# Mutations in an antibody Fv against a YdhG-like domain-containing protein

Target, a YdhG-like domain-containing protein from Campylobacterales (residues unprefixed): MKRTSFEKDINGEYAELFLSVRDFIKICIGNDVKEKYSENITTLYSKEGGFCYIKVKDDYIHIGWFRGRHIADKYNFLFGKGKTIRGQKIYKLDKIARDTIKYYVNKTLIFLFEYNGLKNLKNN

Starting Fv (heavy chain H: and light chain L:, each numbered sequentially): VH: QVQLVQSGAEVKKPGASVKVSCKAFGYTFTDYSIHWVRQAPGQGLEWVGWIIIEFAYTRYAQKFQGRVTMTRDTSISTAYMELSRLRSDDTAVYYCARKSGILGHNPLAYWGQGTMVTVSS VL: DIQMTQSPSSVSASVGDRVTIACQASQSIRDRLNWYQQRPGKAPQLLIYKASNLHSGVPSRFSGSGSGTDFTLTINSLQPEDFATYYCQQIIRLPLTFGGGTKLEIK

The two are predicted to dock like this:
Amino acid sequence: MKRTSFEKDINGEYAELFLSVRDFIKICIGNDVKEKYSENITTLYSKEGGFCYIKVKDDYIHIGWFRGRHIADKYNFLFGKGKTIRGQKIYKLDKIARDTIKYYVNKTLIFLFEYNGLKNLKNN
Amino acid sequence: QVQLVQSGAEVKKPGASVKVSCKAFGYTFTDYSIHWVRQAPGQGLEWVGWIIIEFAYTRYAQKFQGRVTMTRDTSISTAYMELSRLRSDDTAVYYCARKSGILGHNPLAYWGQGTMVTVSS
Amino acid sequence: DIQMTQSPSSVSASVGDRVTIACQASQSIRDRLNWYQQRPGKAPQLLIYKASNLHSGVPSRFSGSGSGTDFTLTINSLQPEDFATYYCQQIIRLPLTFGGGTKLEIK
């Protein structure tokens, strides 16, 4: 059987946390959210564009926000040095985790609408 | 104060289906998963599967794939397990159980009283 | 899947005896091992979690040890109420799996 990061994560010790975080992000995105499975990550996106990837790391869920450099980080939870991607660590899906995930999804969606709007204007 | 109360015993014919209920008391039902474990007479414990209550996400042991469905009704704090195409070796006590906490390594600490399902011709 | 093997399958012992029950995992589960006690006609009850931690209300005559693949449950100074079946269970990986059980009979 070909083994993706998703299949490792849903069969591991932190499967419940991983699945709960995954499903909460999908609810926050709210549309026909899609998933892409690779050897290293699970990616969440919609027709507007990519939102994040998720994977189990050690004892937490790592969320990589694809537009993390470009969105406001009022909670100061985002970390990393990537060109656009910023990380968030989730040790449990408590109120703070839920509030911050909702916030980063919303900011990503706003960015994606503005980015897509600019692209459409340039193509005209 | 945490308590899981299951539905009563069932007697079924081979080929039928059974639906067992598990009503939760003493905690916020949507905060915890429910596991289902069965035990044939004189035999050991066997994990059937689980449901993440908040999201209705389910995982089943391979031998039950295609025959078991786990659901819940959050308005009455009740989880359900339905097993179809019953055969005599499905005769068992079926337990629902909840972990002591939300962490992956937390043990199954709260158990329902069990529901005997007997499958005979 | 991780297979859990218990031994012995049954043991007869007297009140006051020391009893040791073994559990072996088919691959390392670190310390993610639980022990349950099941009295006839009752649901399983948690005794020990994370290999060696007593659940609240469990008498100190129960102890657990081990890590990796080899684990033991020990009952010191066996009491009449300890007559039951004991199960180990790994909780590191789905599907969750139990040992076959050890039936403890009091002489």
């Amino acid at each position: 059987m070909k083994r993706t990061s998703f299949e490792k994560d849903i069969n591991g010790e932190y499967a419940e946390l991983f699945l709960s975080v995954r499903d909460f992000i999908k609810i926050c995105i709210g549309n026909d959210v899609k998933e892409k499975y690779s050897e290293n990550i699970t990616t969440l996106y919609s027709k507007e564009g990519g939102f994040c990837y998720i994977k189990v790391k050690d004892d937490y869920i790592h969320i990589g926000w694809f537009r993390g450099r470009h969105i406001a980080d009022k909670y100061n939870f985002l970390f990393g040095k990537g060109k656009t991607i910023r990380g968030q660590k989730i040790y449990k899906l408590d109120k703070i985790a839920r509030d911050t995930i909702k916030y980063y999804v919303n900011k990503t969606l706003i960015f994606l609408f503005e980015y897509n709007g600019l692209k459409n204007l340039k193509n005209n | 104060q945490v308590q899981l109360v299951q539905s009563g015993a069932e007697v079924k014919k081979p080929g039928a289906s059974v639906k067992v209920s598990c009503k939760a008391f003493g905690y916020t039902f949507t905060d915890y998963s429910i596991h289902w474990v069965r035990q044939a007479p004189g035999q050991g414990l066997e994990w059937v599967g689980w449901i993440i209550i908040e999201f209705a996400y389910t995982r089943y042991a391979q031998k039950f794939q295609g025959r078991v469905t786990m659901t819940r009704d959050t308005s009455i704090s009740t989880a359900y397990m339905e097993l179809s195409r019953l055969r005599s070796d499905d005769t068992a006590v079926y337990y629902c159980a909840r972990k002591s906490g939300i962490l992956g390594h937390n043990p199954l600490a709260y158990w329902g009283q069990g529901t005997m399902v007997t499958v005979s011709s | 899947d991780i297979q859990m093997t218990q031994s012995p399958s049954s043991v007869s012992a007297s009140v006051g005896d020391r009893v040791t029950i073994a559990c072996q995992a088919s691959q390392s589960i670190r310390d993610r091992l639980n022990w349950y006690q099941q009295r006839p006609g009752k649901a399983p009850q948690l005794l020990i979690y994370k290999a060696s931690n007593l659940h609240s209300g469990v008498p100190s005559r129960f102890s657990g040890s081990g890590s990796g693949t080899d684990f033991t449950l020990t009952i010191n100074s066996l009491q009449p109420e300890d007559f039951a079946t004991y199960y180990c269970q790994q909780i590191i990986r789905l599907p969750l799996t139990f040992g076959g059980g050890t039936k403890l009979e009091i002489k």

All structures here are predicted, and every binding outcome is computed from them rather than measured.

## Trial 1: H:Trp50Val

H:Trp50, in CDR-H2, rests against target Glu16. How would predicted binding shift with valine in its place?

Result: It would likely weaken sharply, so the starting design stays. The variant has no reliable pose, but valine is probably too small to cover the surface that the indole ring covers.

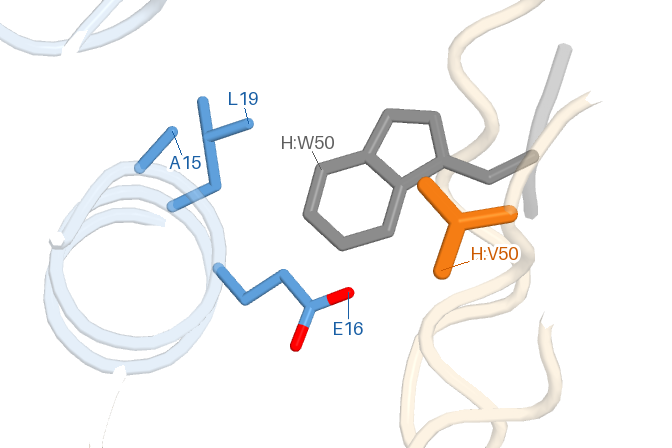
H:Trp50Val near target Ala15, Glu16 and Leu19, with the old side chain gray, the new one orange and target residues blue. Here and below, any dashes link polar atoms that lie close in one sampled model; the text follows the consensus of the predictions, so the two can differ.

## Trial 2: L:Arg30Tyr and L:Arg32Asn

Both CDR-L1 arginines form salt bridges with target Glu13, and L:Arg32 also packs against it. In the model, does changing them to tyrosine and asparagine tighten or loosen the complex?

Result: It loosens the modelled complex greatly, and both arginines stay. No dependable structure emerges. Losing the positive charge around Glu13 is the likely cause, though neither mutation can be blamed separately.

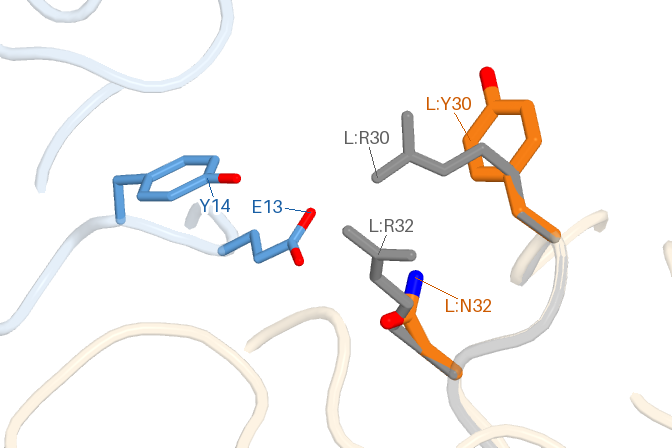
L:Arg30Tyr and L:Arg32Asn, laid onto the earlier pose, near target Glu13 and Tyr14.

## Trial 3: H:Arg59Tyr

H:Arg59, in CDR-H2, hydrogen-bonds to target Asn11 and the backbone of Ile10. Is the tyrosine variant expected to bind worse?

Result: Yes, far worse in the prediction, so arginine stays. The Fv cannot be placed with confidence. A stiff phenol ring presumably cannot reproduce the hydrogen bonds made by arginine's long, flexible side chain.

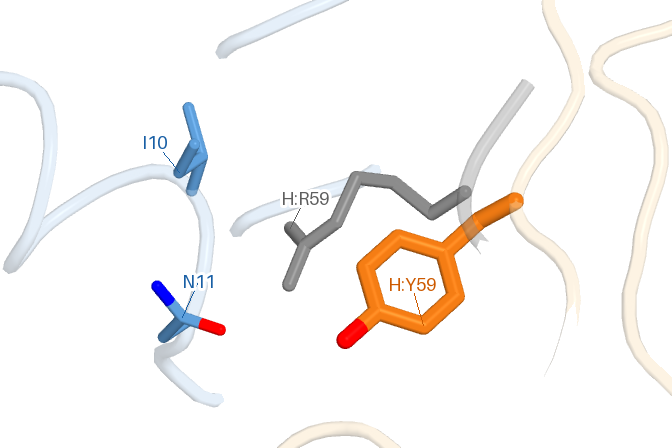
H:Arg59Tyr beside target Ile10 and Asn11.

## Trial 4: H:Phe55Tyr and L:Ile92Trp

H:Phe55, in CDR-H2, nestles among target Ser20, Asp23, Phe24, Ile27 and Leu93. L:Ile92, in CDR-L3, shares a backbone-to-backbone hydrogen bond with target Glu13. True or false: with tyrosine and tryptophan here, predicted binding falls below that of the best design so far.

Result: True, it is predicted to bind far less well, and the pair is dropped. Both mutations add bulk, but the pose is uncertain and this trial cannot separate their effects.

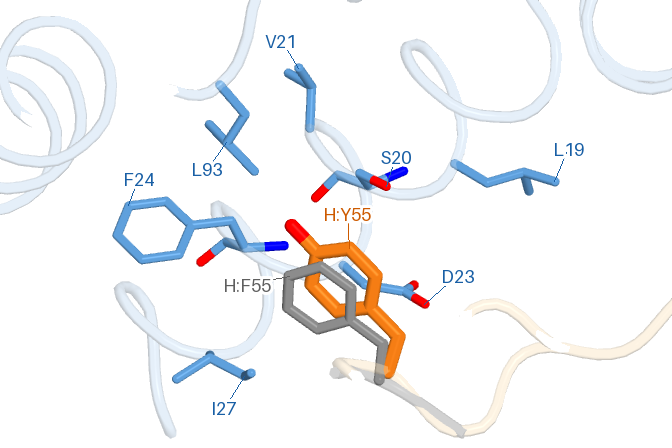
H:Phe55Tyr, laid onto the earlier pose, among target residues including Ser20, Asp23, Phe24, Ile27 and Leu93.

## Trial 5: H:Phe55Tyr

Here the only change is a hydroxyl on H:Phe55, the ring lying against target Phe24, Ile27, Leu93 and their neighbours. Is this variant predicted to improve on the best design so far?

Result: No, it is a large step backward, and phenylalanine stays. There is no trustworthy pose to inspect, but a snug, largely nonpolar pocket may have no room for a polar hydroxyl. This mutation alone could account for trial 4.

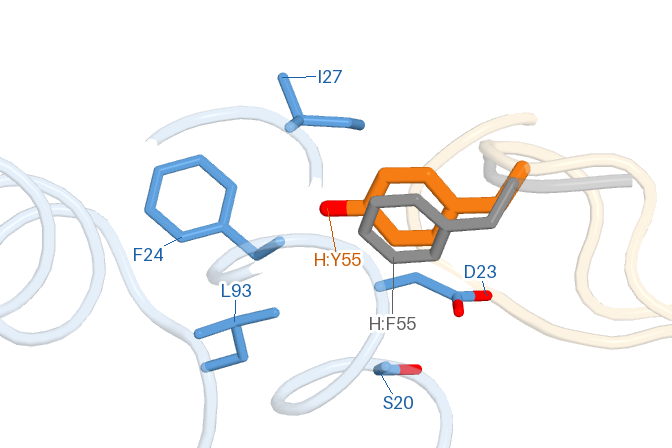
H:Phe55Tyr with target Ser20, Asp23, Phe24, Ile27 and Leu93.

## Trial 6: L:Ile92Val

Valine trims one carbon from L:Ile92, whose backbone bonds to that of target Glu13. True or false: the variant would outperform the best design so far in predicted binding.

Result: False, the two would roughly tie, and isoleucine stays. Valine keeps the backbone bond, which probably explains the tolerance. Elsewhere, H:His105 gains a hydrogen bond to target Tyr14 and L:Leu94 settles against target Asn11, without clear benefit.

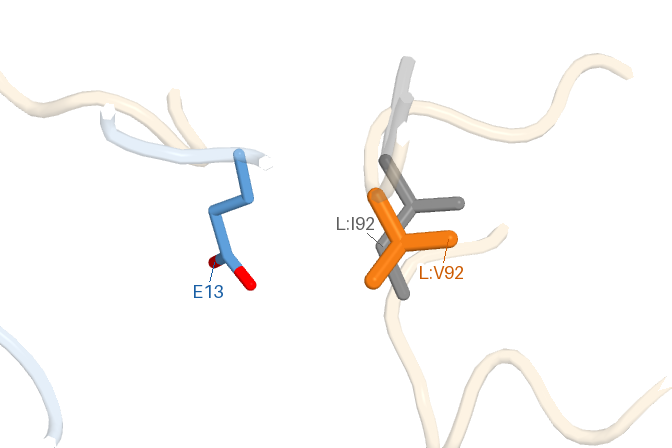
L:Ile92Val next to target Glu13.

## Trial 7: H:Phe55Leu and H:Tyr57Lys

H:Phe55 occupies the pocket around target Phe24, while its CDR-H2 neighbour H:Tyr57 leans on target Leu19. How would predicted binding shift with leucine and lysine replacing them?

Result: It would likely weaken greatly, and neither mutation is kept. The model finds no convincing arrangement. Leucine may underfill the pocket and charged lysine may suit Leu19 poorly, but their shares of the loss are unknown.

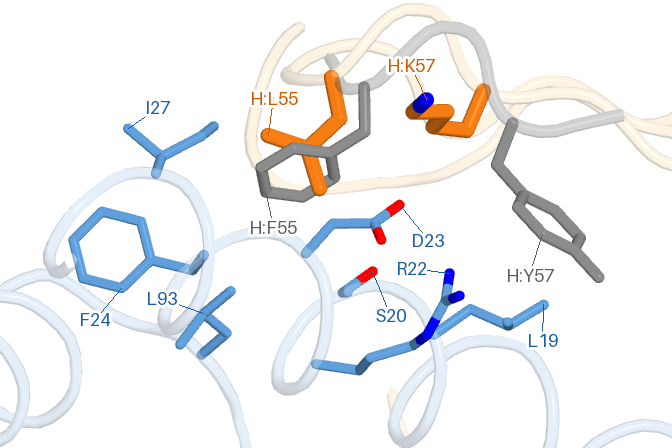
H:Phe55Leu and H:Tyr57Lys with target residues including Leu19, Arg22, Asp23 and Phe24.

## Trial 8: H:Gly104Pro

H:Gly104, in CDR-H3, only grazes target Glu13. In the model, does proline here tighten or loosen the complex?

Result: It tightens the modelled complex, and this variant becomes the best design so far. H:Pro104 packs against target Glu13 and Tyr14, although L:Leu94 loses its backbone hydrogen bond to target Asn11. The ring probably helps by supplying surface that glycine lacks, and it may also stiffen the loop.

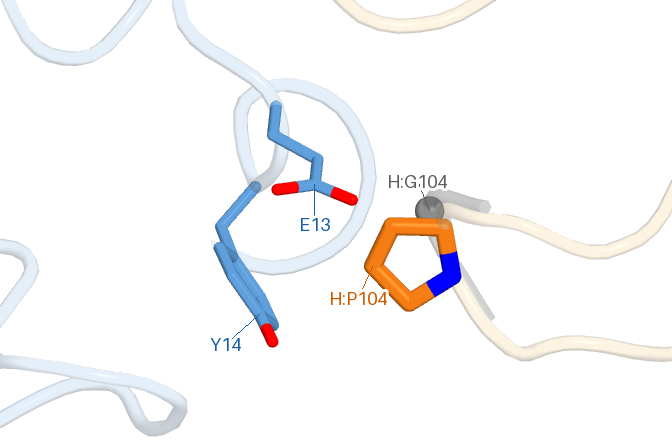
H:Gly104Pro beside target Glu13 and Tyr14.

## Trial 9: L:Arg93Ser

L:Arg93, in CDR-L3, makes only glancing contact with target Asn11. Is the serine variant expected to bind worse than the best design so far?

Result: No, it is expected to bind about equally, and arginine stays. Serine brushes Asn11 just as lightly, suggesting that this side chain contributes little.

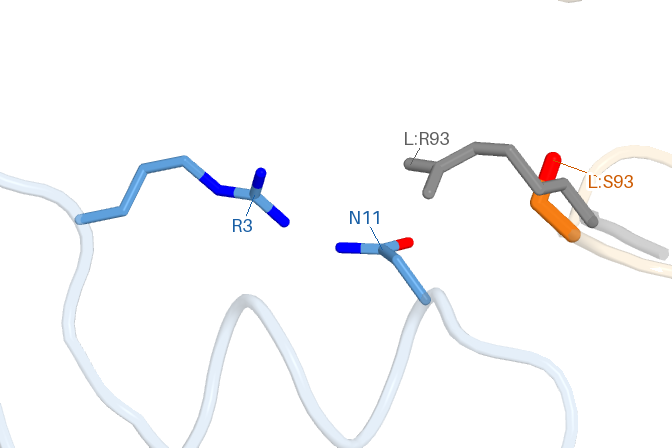
L:Arg93Ser near target Arg3 and Asn11.

## Trial 10: H:Tyr57Trp

Tryptophan puts a larger ring system where H:Tyr57 meets target Leu19. True or false: the Fv is no longer predicted to bind as well as the best design so far.

Result: True, predicted binding is much weaker, and the mutation is set aside. The new contacts cannot be read reliably, but the indole may be too bulky to sit against this target helix.

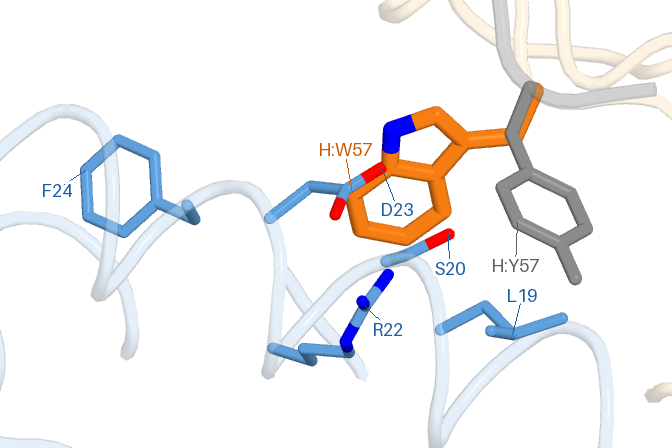
H:Tyr57Trp, laid onto the earlier pose, near target Leu19, Ser20, Arg22, Asp23 and Phe24.

## Trial 11: H:Phe55Asn and L:Ile92Lys

H:Phe55 still fills the pocket around target Phe24, while L:Ile92 now only skims target Gly12 and Glu13. Are asparagine and lysine at these positions predicted to be an improvement?

Result: No, they are a large step backward and are discarded. The complex has no well-defined pose. Small, polar asparagine seems a poor match for the pocket, but the lysine may also contribute.

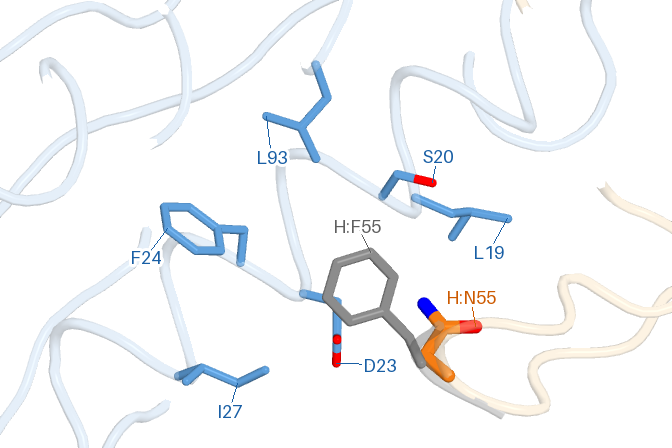
H:Phe55Asn among target residues including Phe24, Ile27 and Leu93.

## Trial 12: H:Ile102Arg and L:Arg93Ser

H:Ile102, in CDR-H3, lies against target Lys92, and L:Arg93 just reaches target Asn11. True or false: with arginine and serine respectively, the variant would outperform the best design so far in predicted binding.

Result: True, it would outperform it, and both mutations carry forward. H:Arg102 has no lasting target contact, L:Ser93 brushes target Asn11 and Gly12, and L:Leu94 regains its backbone bond to Asn11. Serine alone makes little difference in trial 9, which points to H:Ile102Arg or the combination. The contacts do not explain how the arginine would help.

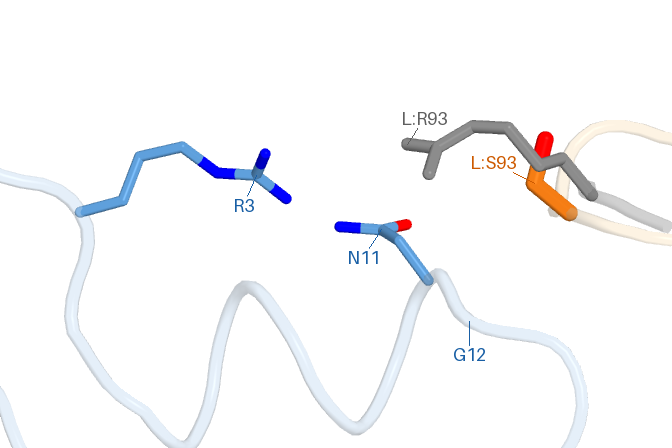
L:Arg93Ser with target Arg3, Asn11 and Gly12.

## Trial 13: H:Pro104Tyr

H:Pro104 sits against target Glu13 and Tyr14. How would predicted binding shift if it became tyrosine?

Result: It would likely weaken, so proline stays. Tyrosine packs against the same residues, so the contacts alone do not explain the loss. Proline's advantage over both glycine and tyrosine may lie in how it restrains the backbone.

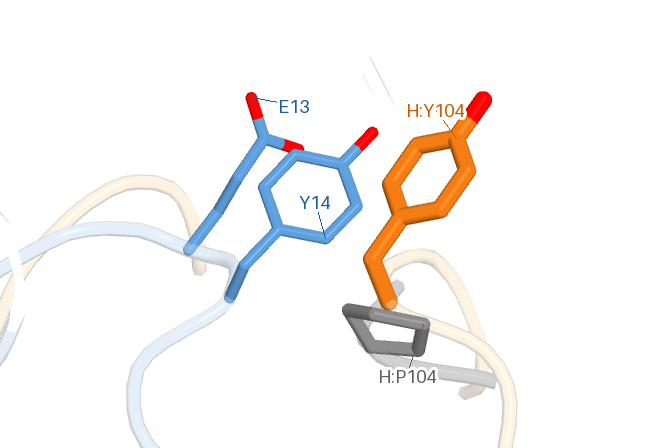
H:Pro104Tyr beside target Glu13 and Tyr14.

## Trial 14: H:Glu54Ala

H:Glu54, in CDR-H2, forms a salt bridge with target Arg98. In the model, does alanine here tighten or loosen the complex?

Result: It loosens the modelled complex greatly, and glutamate stays. Short, uncharged alanine makes no consistent contact with the target, which suggests that the charge pair is an important anchor.

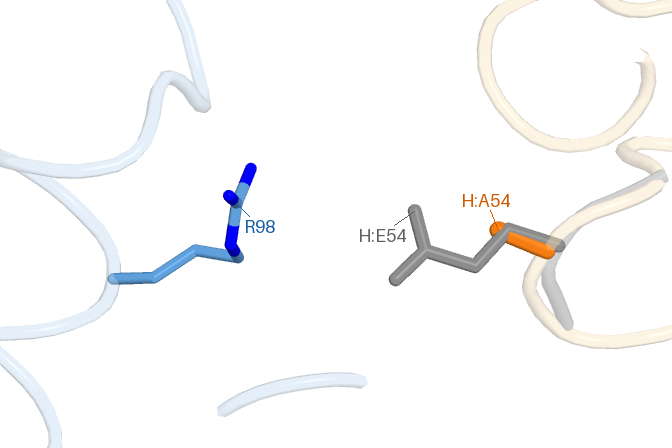
H:Glu54Ala near target Arg98.

## Trial 15: H:Tyr57Trp

Tryptophan again replaces H:Tyr57 against target Leu19, now in a design carrying H:Arg102 and L:Ser93. Is this variant expected to bind worse?

Result: Yes, predicted binding is far worse, and the mutation is dropped. As in trial 10, the pose is unreliable. The repeat fits a local problem of bulk that mutations in other loops do not relieve.

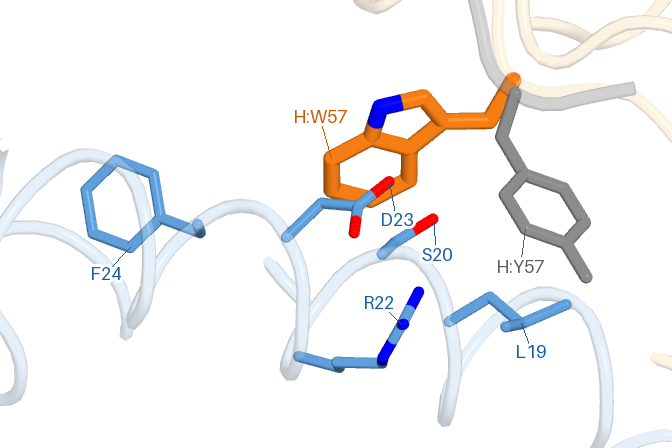
H:Tyr57Trp, laid onto the earlier pose, with target Leu19, Ser20, Arg22, Asp23 and Phe24.

## Trial 16: H:Tyr57Thr

Threonine replaces the H:Tyr57 ring on target Leu19 with a short, branched side chain bearing a hydroxyl. True or false: the Fv is no longer predicted to bind as well as the best design so far.

Result: False, it is predicted to bind better, and the mutation is kept. H:Thr57 still touches Leu19 and adds a hydrogen bond to target Asp23. H:Trp50 gains packing against target Ala15, and H:Arg59 against target Ile10 and Leu19. The compact side chain may let CDR-H2 settle closer, which also fits the losses with tryptophan.

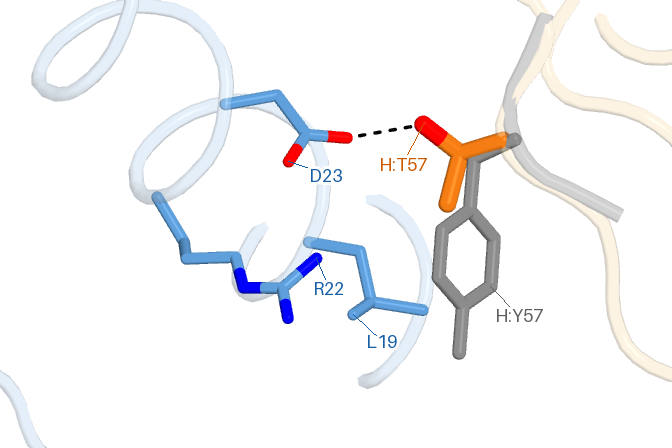
H:Tyr57Thr with target Leu19, Arg22 and Asp23.

## Trial 17: L:Ser93Thr

Threonine adds a methyl group to L:Ser93, which lightly touches target Asn11 and Gly12. Is this variant predicted to improve on the best design so far?

Result: No, the two are roughly equal, and serine stays. Threonine merely grazes Asn11, as would be expected for a tolerant position at the edge of the interface.

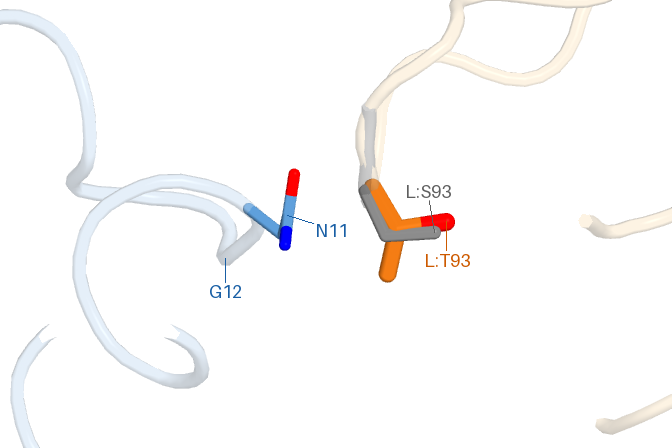
L:Ser93Thr near target Asn11 and Gly12.

## The final design

The overall best comes from trial 16 and carries H:Tyr57Thr, H:Ile102Arg, H:Gly104Pro and L:Arg93Ser. It ranks far above the start in predicted binding, and its interface is modelled with confidence.

Final sequence: VH: QVQLVQSGAEVKKPGASVKVSCKAFGYTFTDYSIHWVRQAPGQGLEWVGWIIIEFATTRYAQKFQGRVTMTRDTSISTAYMELSRLRSDDTAVYYCARKSGRLPHNPLAYWGQGTMVTVSS VL: DIQMTQSPSSVSASVGDRVTIACQASQSIRDRLNWYQQRPGKAPQLLIYKASNLHSGVPSRFSGSGSGTDFTLTINSLQPEDFATYYCQQIISLPLTFGGGTKLEIK

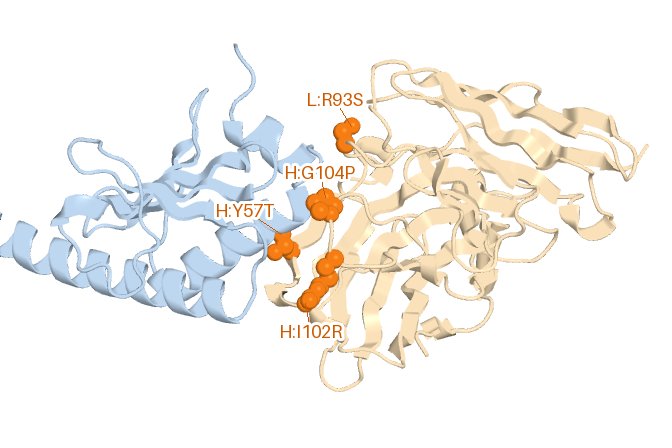
The whole final complex, with the target pale blue, the binder pale orange and the side chains that differ from the start as orange spheres.

## What this target wants from a binder

The predictions favor a CDR-H2 fitted closely to the target's helices. That means phenylalanine at H:55 for the pocket around Phe24, Ile27 and Leu93, a broad tryptophan at H:50 over Ala15 and Glu16, and an acidic H:54 opposite Arg98. Compact threonine at H:57 suits Leu19 and Asp23, while arginine at H:59 reaches Ile10 and Asn11. H:Ser33 and H:Ile52 also contact target Glu16, though neither is tested.

At the target loop holding Glu13 and Tyr14, the predictions favor proline at H:104 and positive charge from L:Arg30 and L:Arg32, which are tested only as a pair. CDR-L3 contributes mainly backbone hydrogen bonds and tolerates valine at L:92 and arginine, serine or threonine at L:93. H:Arg102 is favored alongside L:Ser93, for reasons that remain unclear.

The predictions argue against adding a hydroxyl to H:Phe55, putting tryptophan at H:57, shrinking H:Trp50 to valine, placing tyrosine at H:59 or H:104, and removing the charged partners of target Glu13 and Arg98.